# Refining a minibinder against ribosomal protein uL18

The starting design is a 72-residue minibinder that lays its second and third helices across the strands of uL18, a protein of the bacterial large ribosomal subunit. Every structure and binding outcome here comes from computation, not from experiment.

Target sequence: MKSSKFLARKRRGLKAKYVIKQTNKPRLVVFRSISHIYCQVVQPSSKGDVVIAQASTVEKDLRSKLEGSKVEQAKAIGKLIAERTLNGKVSEIAFDRNGFNYHGRIKALADAAREAGLNF

Starting design: PEEELERAIEEMEKNVRLSEEDENIIEEVKREVARLVEEAKEEGNDRSIRYLYLFLINTVREIVEEAKKEQQ

Predicted starting complex, target first:
């Protein structure tokens, strides 16, 4: 019974992928599982992709400090990825939700990252 | 491509002693990435697969580099 949700996610991912491939600016890529949320800012290049910053709820220092709901944790990760990306002297990025619906943890991460200074 | 990634991770790890906590984190990320890669393969999303592997290798690199600093 995963087929209609799975197909909808795939269709949304293809649409976002088309838009993103028309730009060379860094991408904020987000993944989530039941337990964790992960993100990285990647600069595409012909010589290979470069990670400018990453953040996730699996990090050693965060595992002991992060509390609250998964949405609240996603907000914390959004703020953190923004701070790390800005420290890398990057502020303009393209958001890549990777086919996930733009709500819940994904939205919380994105909203927090914008509030912390990333432009997208 | 998976075999090349596993060899790269093994190479990074062989020159450093990792704590049990660091090893557990690496194994958890490996497991989570494998699950997400399976989903991306079903979607034909090759770019997502590349980003997932990039996340894994970078996570291992950061853990290894931090551990090396503490062993000096």
């Amino acid at each position: 019974m995963k087929s209609s949700k799975f197909l909808a996610r795939k269709r949304r991912g293809l649409k976002a992928k088309y838009v993103i491939k028309q730009t060379n600016k860094p991408r904020l890529v987000v993944f989530r599982s039941i337990s964790h949320i992960y993100c990285q800012v990647v600069q595409p290049s012909s010589k290979g992709d470069v990670v400018i910053a990453q953040a996730s709820t699996v990090e050693k220092d965060l595992r002991s400090k992060l509390e609250g709901s998964k949405v609240e944790q996603a907000k914390a990760i959004g703020k953190l990825i923004a701070e790390r990306t800005l420290n890398g002297k990057v502020s303009e990025i393209a958001f890549d939700r990777n086919g996930f619906n733009y709500h819940g943890r994904i939205k919380a991460l994105a909203d927090a990252a914008r509030e912390a200074g990333l432009n997208f | 491509p998976e075999e090349e990634l596993e060899r790269a991770i093994e190479e990074m790890e062989k020159n450093v002693r990792l704590s049990e906590e660091d090893e557990n984190i690496i194994e958890e990320v490996k497991r989570e990435v494998a699950r997400l890669v399976e989903e991306a393969k079903e979607e034909g999303n090759d770019r997502s697969i590349r980003y997932l592997y990039l996340f894994l290798i970078n996570t291992v690199r950061e853990i290894v580099e931090e551990a090396k600093k503490e062993q000096q």

Helix 2 reaches from target K60 and R63 to target S33 and Y38. Helix 3 sets Y51 and F55 against the strands, while R47 and R50 pair with target D96 and D49. Residues belong to the binder unless marked as the target's. Each variant is built on, and compared with, the best design so far, called the incumbent.

## The aromatic center and its neighbors

The first variant is E43Q/Y51V/N58Q/T59Q. Y51 hydrogen-bonds to target R27 and rests on target V29, F31 and V42; N58 and T59 bond to target Q54, and E43 has no regular partner. Predicted binding suffers greatly, and no reliable pose emerges. Valine probably cannot span the surface tyrosine covers, although simultaneous mutations obscure the cause.

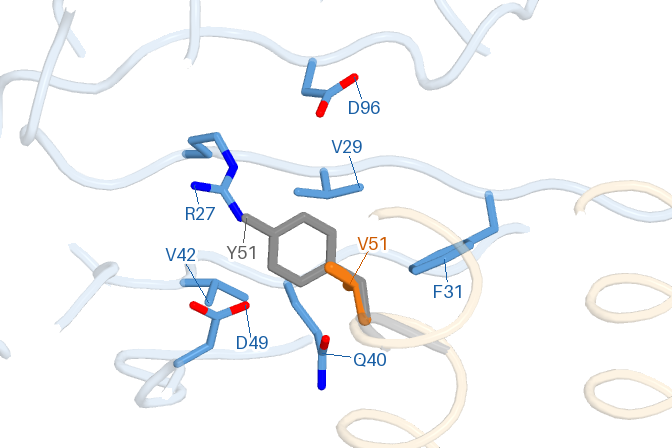
Y51V near target R27, V29 and F31, with the old side chain gray, the new one orange and target residues blue. These views use one predicted model apiece and draw its polar contacts as dashes; only those that persist from model to model count as bonds in the text.

D22Q/N45L/S48F/Y51W alters the same tyrosine, the salt bridge from D22 to target K60, and the hydrogen bonds from N45 and S48 to target N98. The computed result is far weaker binding. The complex is unresolved, perhaps because several polar contacts are surrendered together.

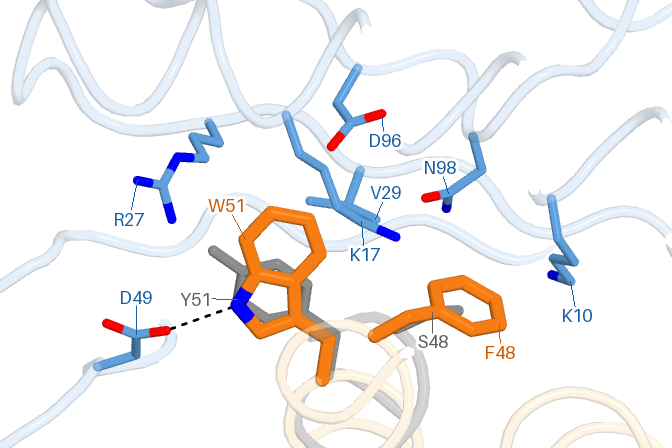
Y51W and S48F near target R27, V29 and N98.

In E32K/F55I/E62H, the original E32 bonds to target S33 and Y38, F55 covers target Y38, Q40, Q54 and S56, and E62 grazes target Q54. The predicted verdict is a badly impaired binder. The pose moves: K32 and I55 meet target F31, H62 bonds to target Q54, and helix 2 releases target K60. New contacts need not make up for a displaced helix.

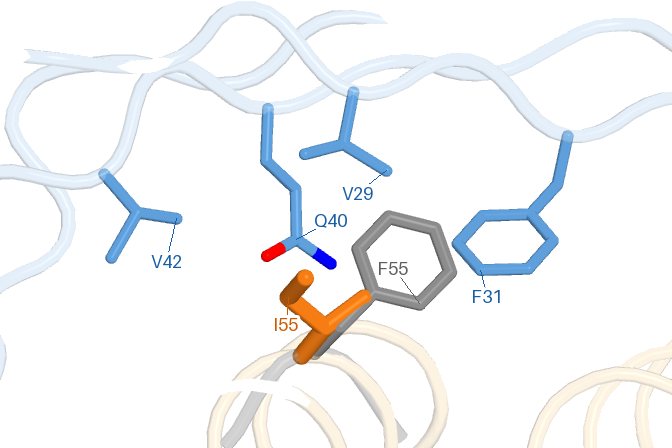
F55I near target V29, F31 and Q40, with the old binder laid onto the new pose.

I25F/R50K/F55H changes F55 again, along with I25, which leans on target K60 and R63, and R50, the partner of target D49. The variant is expected to be much less able to bind. No dependable pose is found; smaller, more polar histidine may be a poor substitute for phenylalanine.

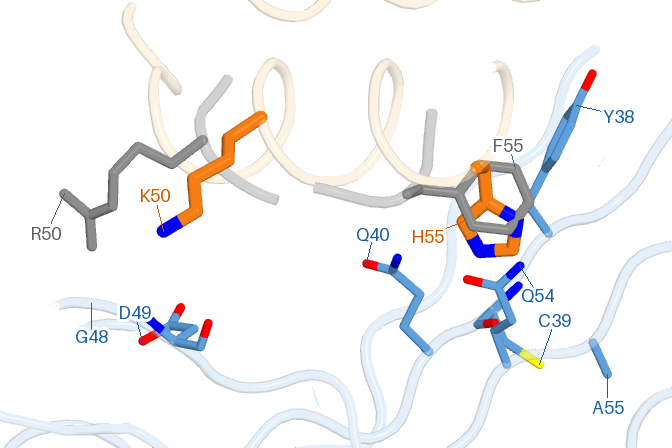
F55H and R50K near target Y38, Q40 and D49.

## The surface around target F31 and S33

L36H/E43M/L52I/E62V replaces L36, which skims target F31, R32 and Y38, and L52, which sits on target F31, plus the peripheral E43 and E62. As modelled, it engages less tightly than the incumbent. H36 and I52 both touch target F31, but the binder shifts and E28 loses its bond to target H36, a possible source of the cost.

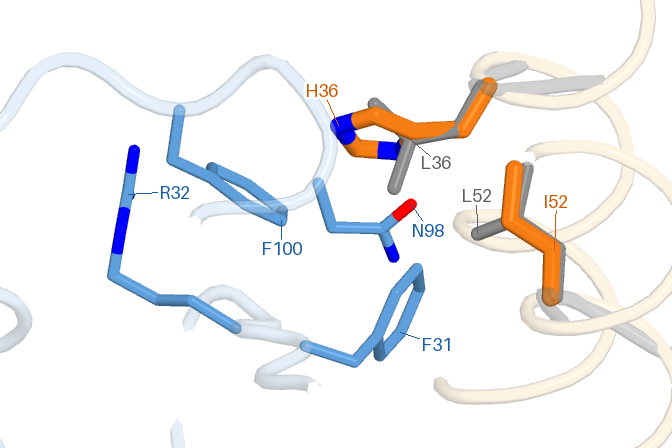
L36H and L52I near target F31 and F100, with the old binder laid onto the new pose.

E32D/L36N/E62N shortens the acid bonded to target S33 and Y38 and swaps the loosely engaged L36 and E62. It greatly strengthens the predicted interaction and becomes the incumbent. D32 keeps both bonds and nestles against target S33. N36 bonds to the backbone of target R32, and N36, V33 and F55 all meet target F31. Short polar side chains plausibly let the helix settle closer, though no mutation can take sole credit.

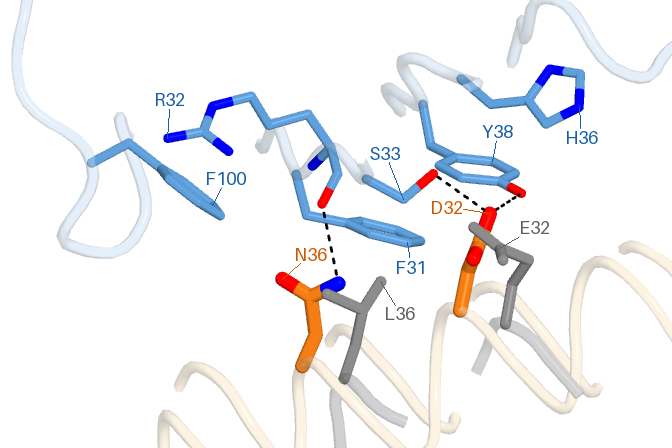
E32D and L36N near target F31, R32, S33 and Y38.

K14A/N36W/I57K exchanges that backbone-bonding asparagine, together with K14 and I57, which lie off the interface. Modelled binding suffers severely. W36 spreads over target F31, R32, S33 and Y38, but the backbone bond disappears and V33 and F55 leave target F31. The large ring may act as a wedge.

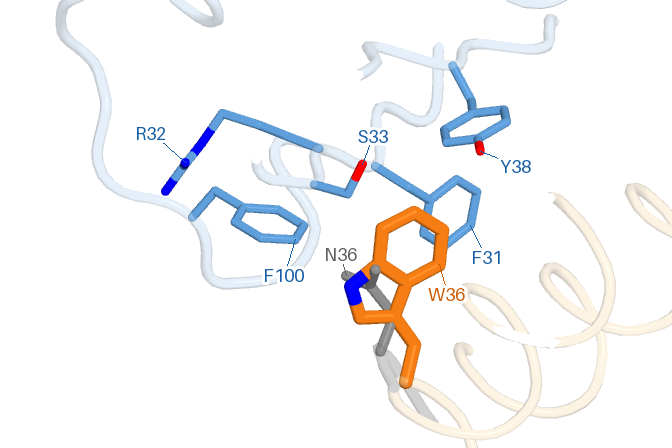
N36W near target F31, R32, S33 and Y38.

D22Y/I25W/D32S/F55W changes D22 and I25, both on target K60, as well as the hydrogen-bonding D32 and central F55. Computation gives much weaker binding. W55 reaches target S56 and V58, but Y22 has no salt bridge and S32 scarcely reaches the target. Extra aromatic surface apparently cannot repay the polar losses.

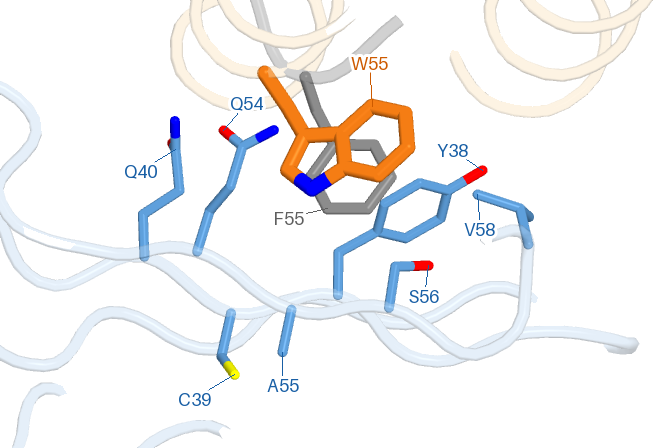
F55W near target Y38, Q40, Q54 and V58.

V29A/D32E/S48Y revisits D32, alongside V29, which brushes target Y38 and V58, and S48, bonded to target N98. The prediction is a strongly impaired binder. A29 loses touch, Y48 lies against target N98, and E32 no longer bonds to target Y38. N36 also loses its backbone bond, suggesting that the longer acid disturbs the local fit.

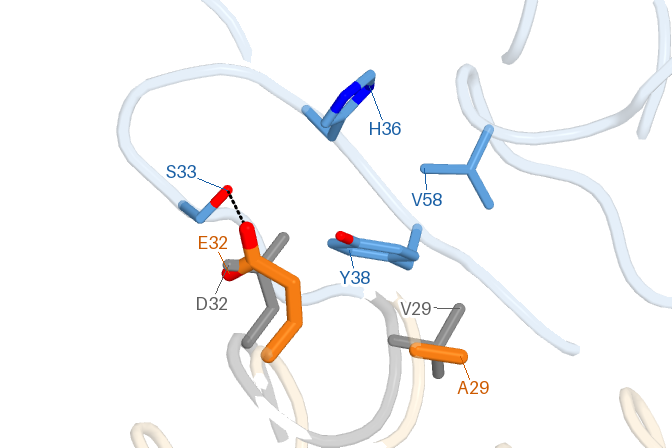
D32E and V29A near target S33, Y38 and V58.

## The patch between target R27 and F100

N36L/S48F/E65A replaces the residues bonded to target R32 and N98, plus the unengaged E65. It is expected to bind about as well as the incumbent, which stays. Both bonds vanish, but L36 touches target F31 and F48 covers target F31, N98 and F100. Nonpolar packing at position 48 may offset the loss.

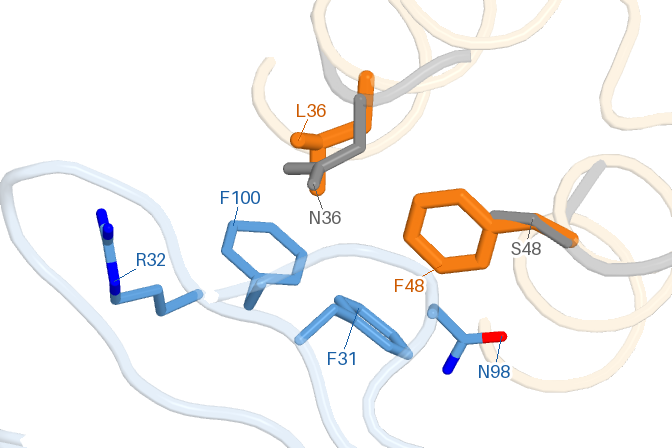
N36L and S48F near target F31, N98 and F100.

Before E28Q/S48M/Y51D/N58Q, E28 engages target H36 and R63, S48 bonds to target N98, Y51 rests on target V29 and V42, and N58 bonds to target Q54. The variant is predicted to engage more tightly and becomes the incumbent. M48 lies on target V29 and F31, and D51 forms a salt bridge with target R27, despite the nearby negative charge of target D49. These gains seem to outweigh the polar contacts given up at positions 28, 50 and 58.

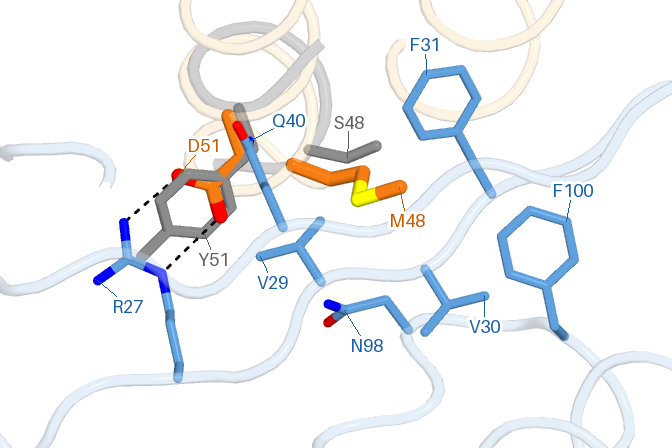
Y51D and S48M near target R27, V29 and F31.

## The strands beneath both helices

V29E/N45S/F55W changes the lightly engaged V29 and N45, and F55, now spanning target F31, Y38, C39, Q40 and Q54. It weakens the computed interaction. E29 meets target V58, while W55 keeps phenylalanine's partners and adds target A55 and S56. D51 ends up near the like charge of target D96, but the contacts offer no clear explanation.

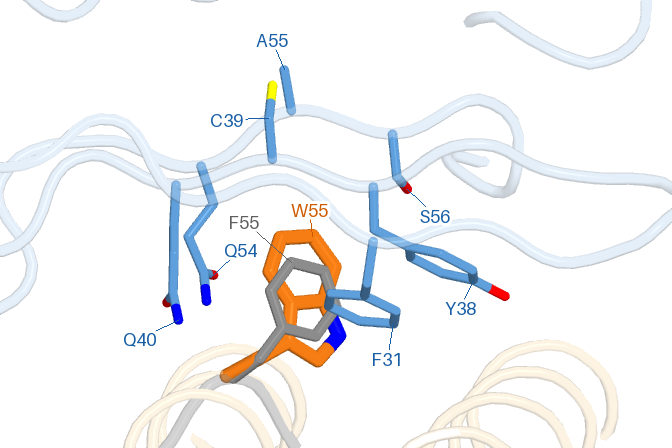
F55W near target F31, Y38, Q54 and S56.

D32E/N36F/D51K/F55V alters F55 and the polar partners of target S33, R32 and R27. Predicted binding falls sharply. F36 moves to target F100, K51 pairs with target D96, and V55 no longer reaches target C39 or Q54. The replacement salt bridge probably cannot compensate for reduced packing and lost backbone bonds.

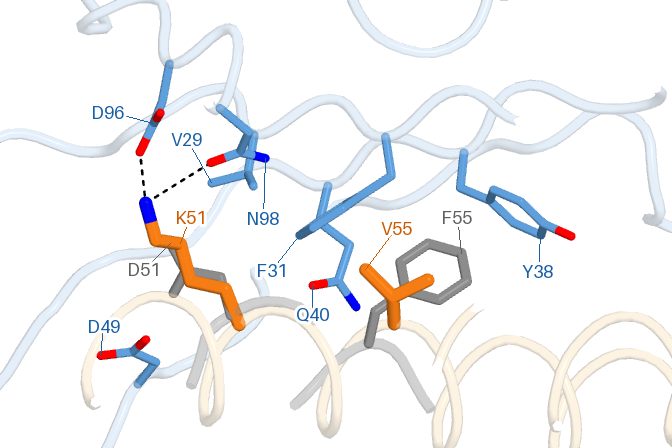
F55V and D51K near target F31, Y38, Q40 and D96.

N36E/R47W/F55D replaces N36 and F55, both on target F31, and R47, which pairs with target D96. Computed binding is far weaker, with no trustworthy pose. Burying a charge where the phenyl ring sits is a likely penalty, as is removing the arginine's salt bridge.

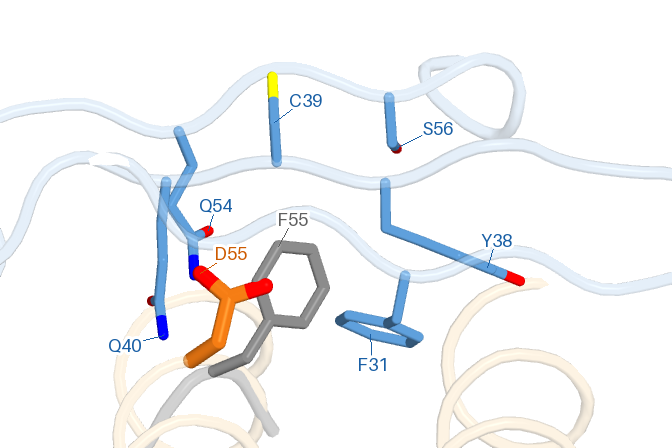
F55D near target F31, Y38 and Q40, with the variant laid onto the earlier design's pose.

V33Y/N36W/E43H/D51I changes V33 and N36 on target F31, E43 at the edge of target N98, and D51 opposite target R27. The modelled verdict is a much poorer binder. The pose slides, Y33 and W36 both meet target Y38, and I51 makes little contact. Crowding and the missing salt bridge may both contribute.

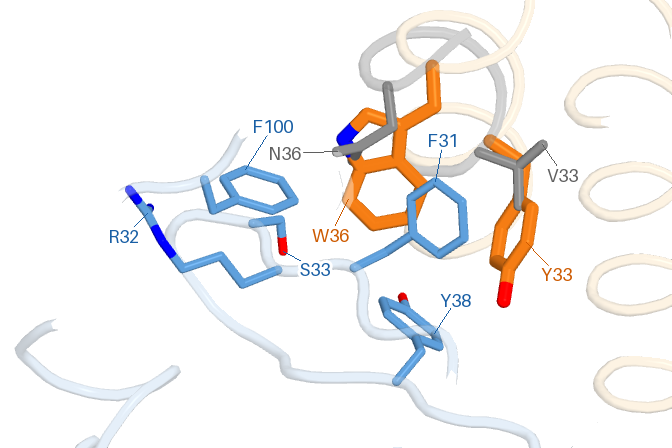
N36W and V33Y near target F31, S33 and Y38.

## Polar contacts along the interface

Q28E/N36L/M48F/D51Y replaces residues touching target H36, R32, F31 and R27, respectively. It is expected to leave the binder less able to bind. E28 regains target R63 and F48 reaches target F100, but L36 lacks the backbone bond and Y51 offers target R27 only a hydrogen bond. That arginine may prefer a charged partner.

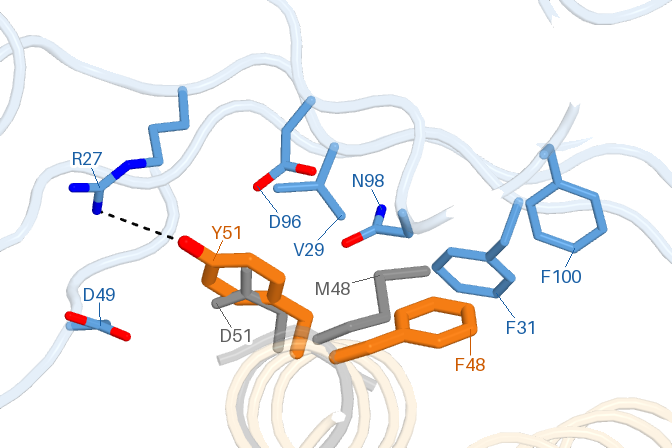
D51Y and M48F near target R27, V29, F31 and F100.

D32T/M48R/D51Q/Q58A changes D32 at target S33, M48 and D51 on target V29, and Q58 on target V51 and Q54. It is predicted to engage far less tightly than the incumbent, and its placement is uncertain. Losing both acids while bringing arginine near target R27 plausibly spoils the charge match.

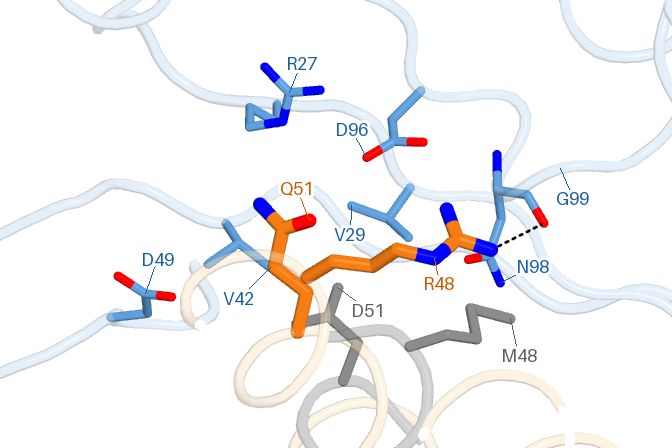
D51Q and M48R near target R27, V29 and D96.

In Q28E/N36L/V60I, the outgoing Q28 rests on target H36, N36 bonds to target R32, and V60 has no lasting contact. The combination weakens the predicted interaction. E28 bonds to target H36 and pairs with target R63, but E21 loses that arginine, L36 makes only glancing contact, and V33 leaves target F31. The salt bridge seems merely to change hands while the fit around position 36 loosens.

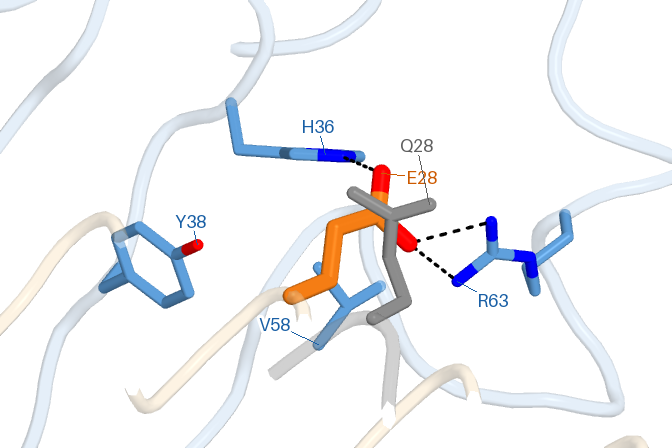
Q28E near target H36 and R63.

## What uL18 wants from a binder

The best design carries E28Q/D32 and N36 on helix 2, and M48, D51, Q58 and N62 on helix 3; relative to the start, it is E28Q/E32D/L36N/S48M/Y51D/N58Q/E62N. It is predicted to bind far better than the starting design, with a confidently modelled interface.

Final design: PEEELERAIEEMEKNVRLSEEDENIIEQVKRDVARNVEEAKEEGNDRMIRDLYLFLIQTVRNIVEEAKKEQQ

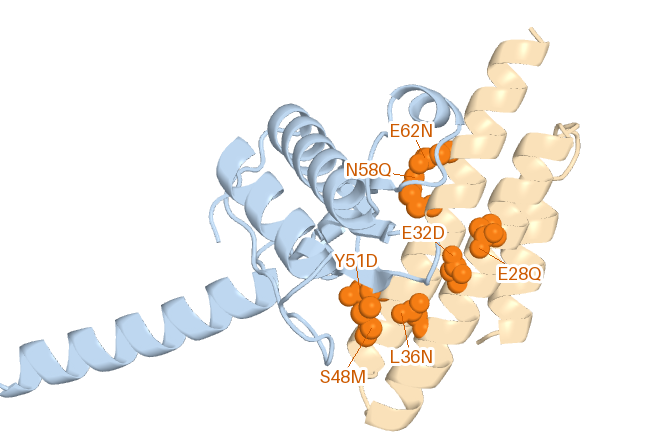
The final complex, with the target pale blue, the binder pale orange and side chains that differ from the start as orange spheres.

Because mutations arrive in groups, preferences at single positions are inferences. The predictions favor a nonpolar center, with V33, M48, L52 and F55 gathered around target F31. Phenylalanine appears to suit position 55, since every variant replacing it fares worse, whether with a smaller, larger or charged residue.

Around that center, they favor short polar side chains: aspartate at 32 for target S33 and Y38, asparagine at 36 for the backbone of target R32, and aspartate at 51 for target R27. Leucine at 36 breaks even only in a variant that also adds packing at 48. At the edges, the favored design keeps acids at 21 and 22 for target R63 and K60, and arginine at 47 for target D96.

The predictions discourage bulky rings at 33 and 36, positive charge at 32, 48 and 51, and exchanging well-placed polar contacts simply for larger side chains.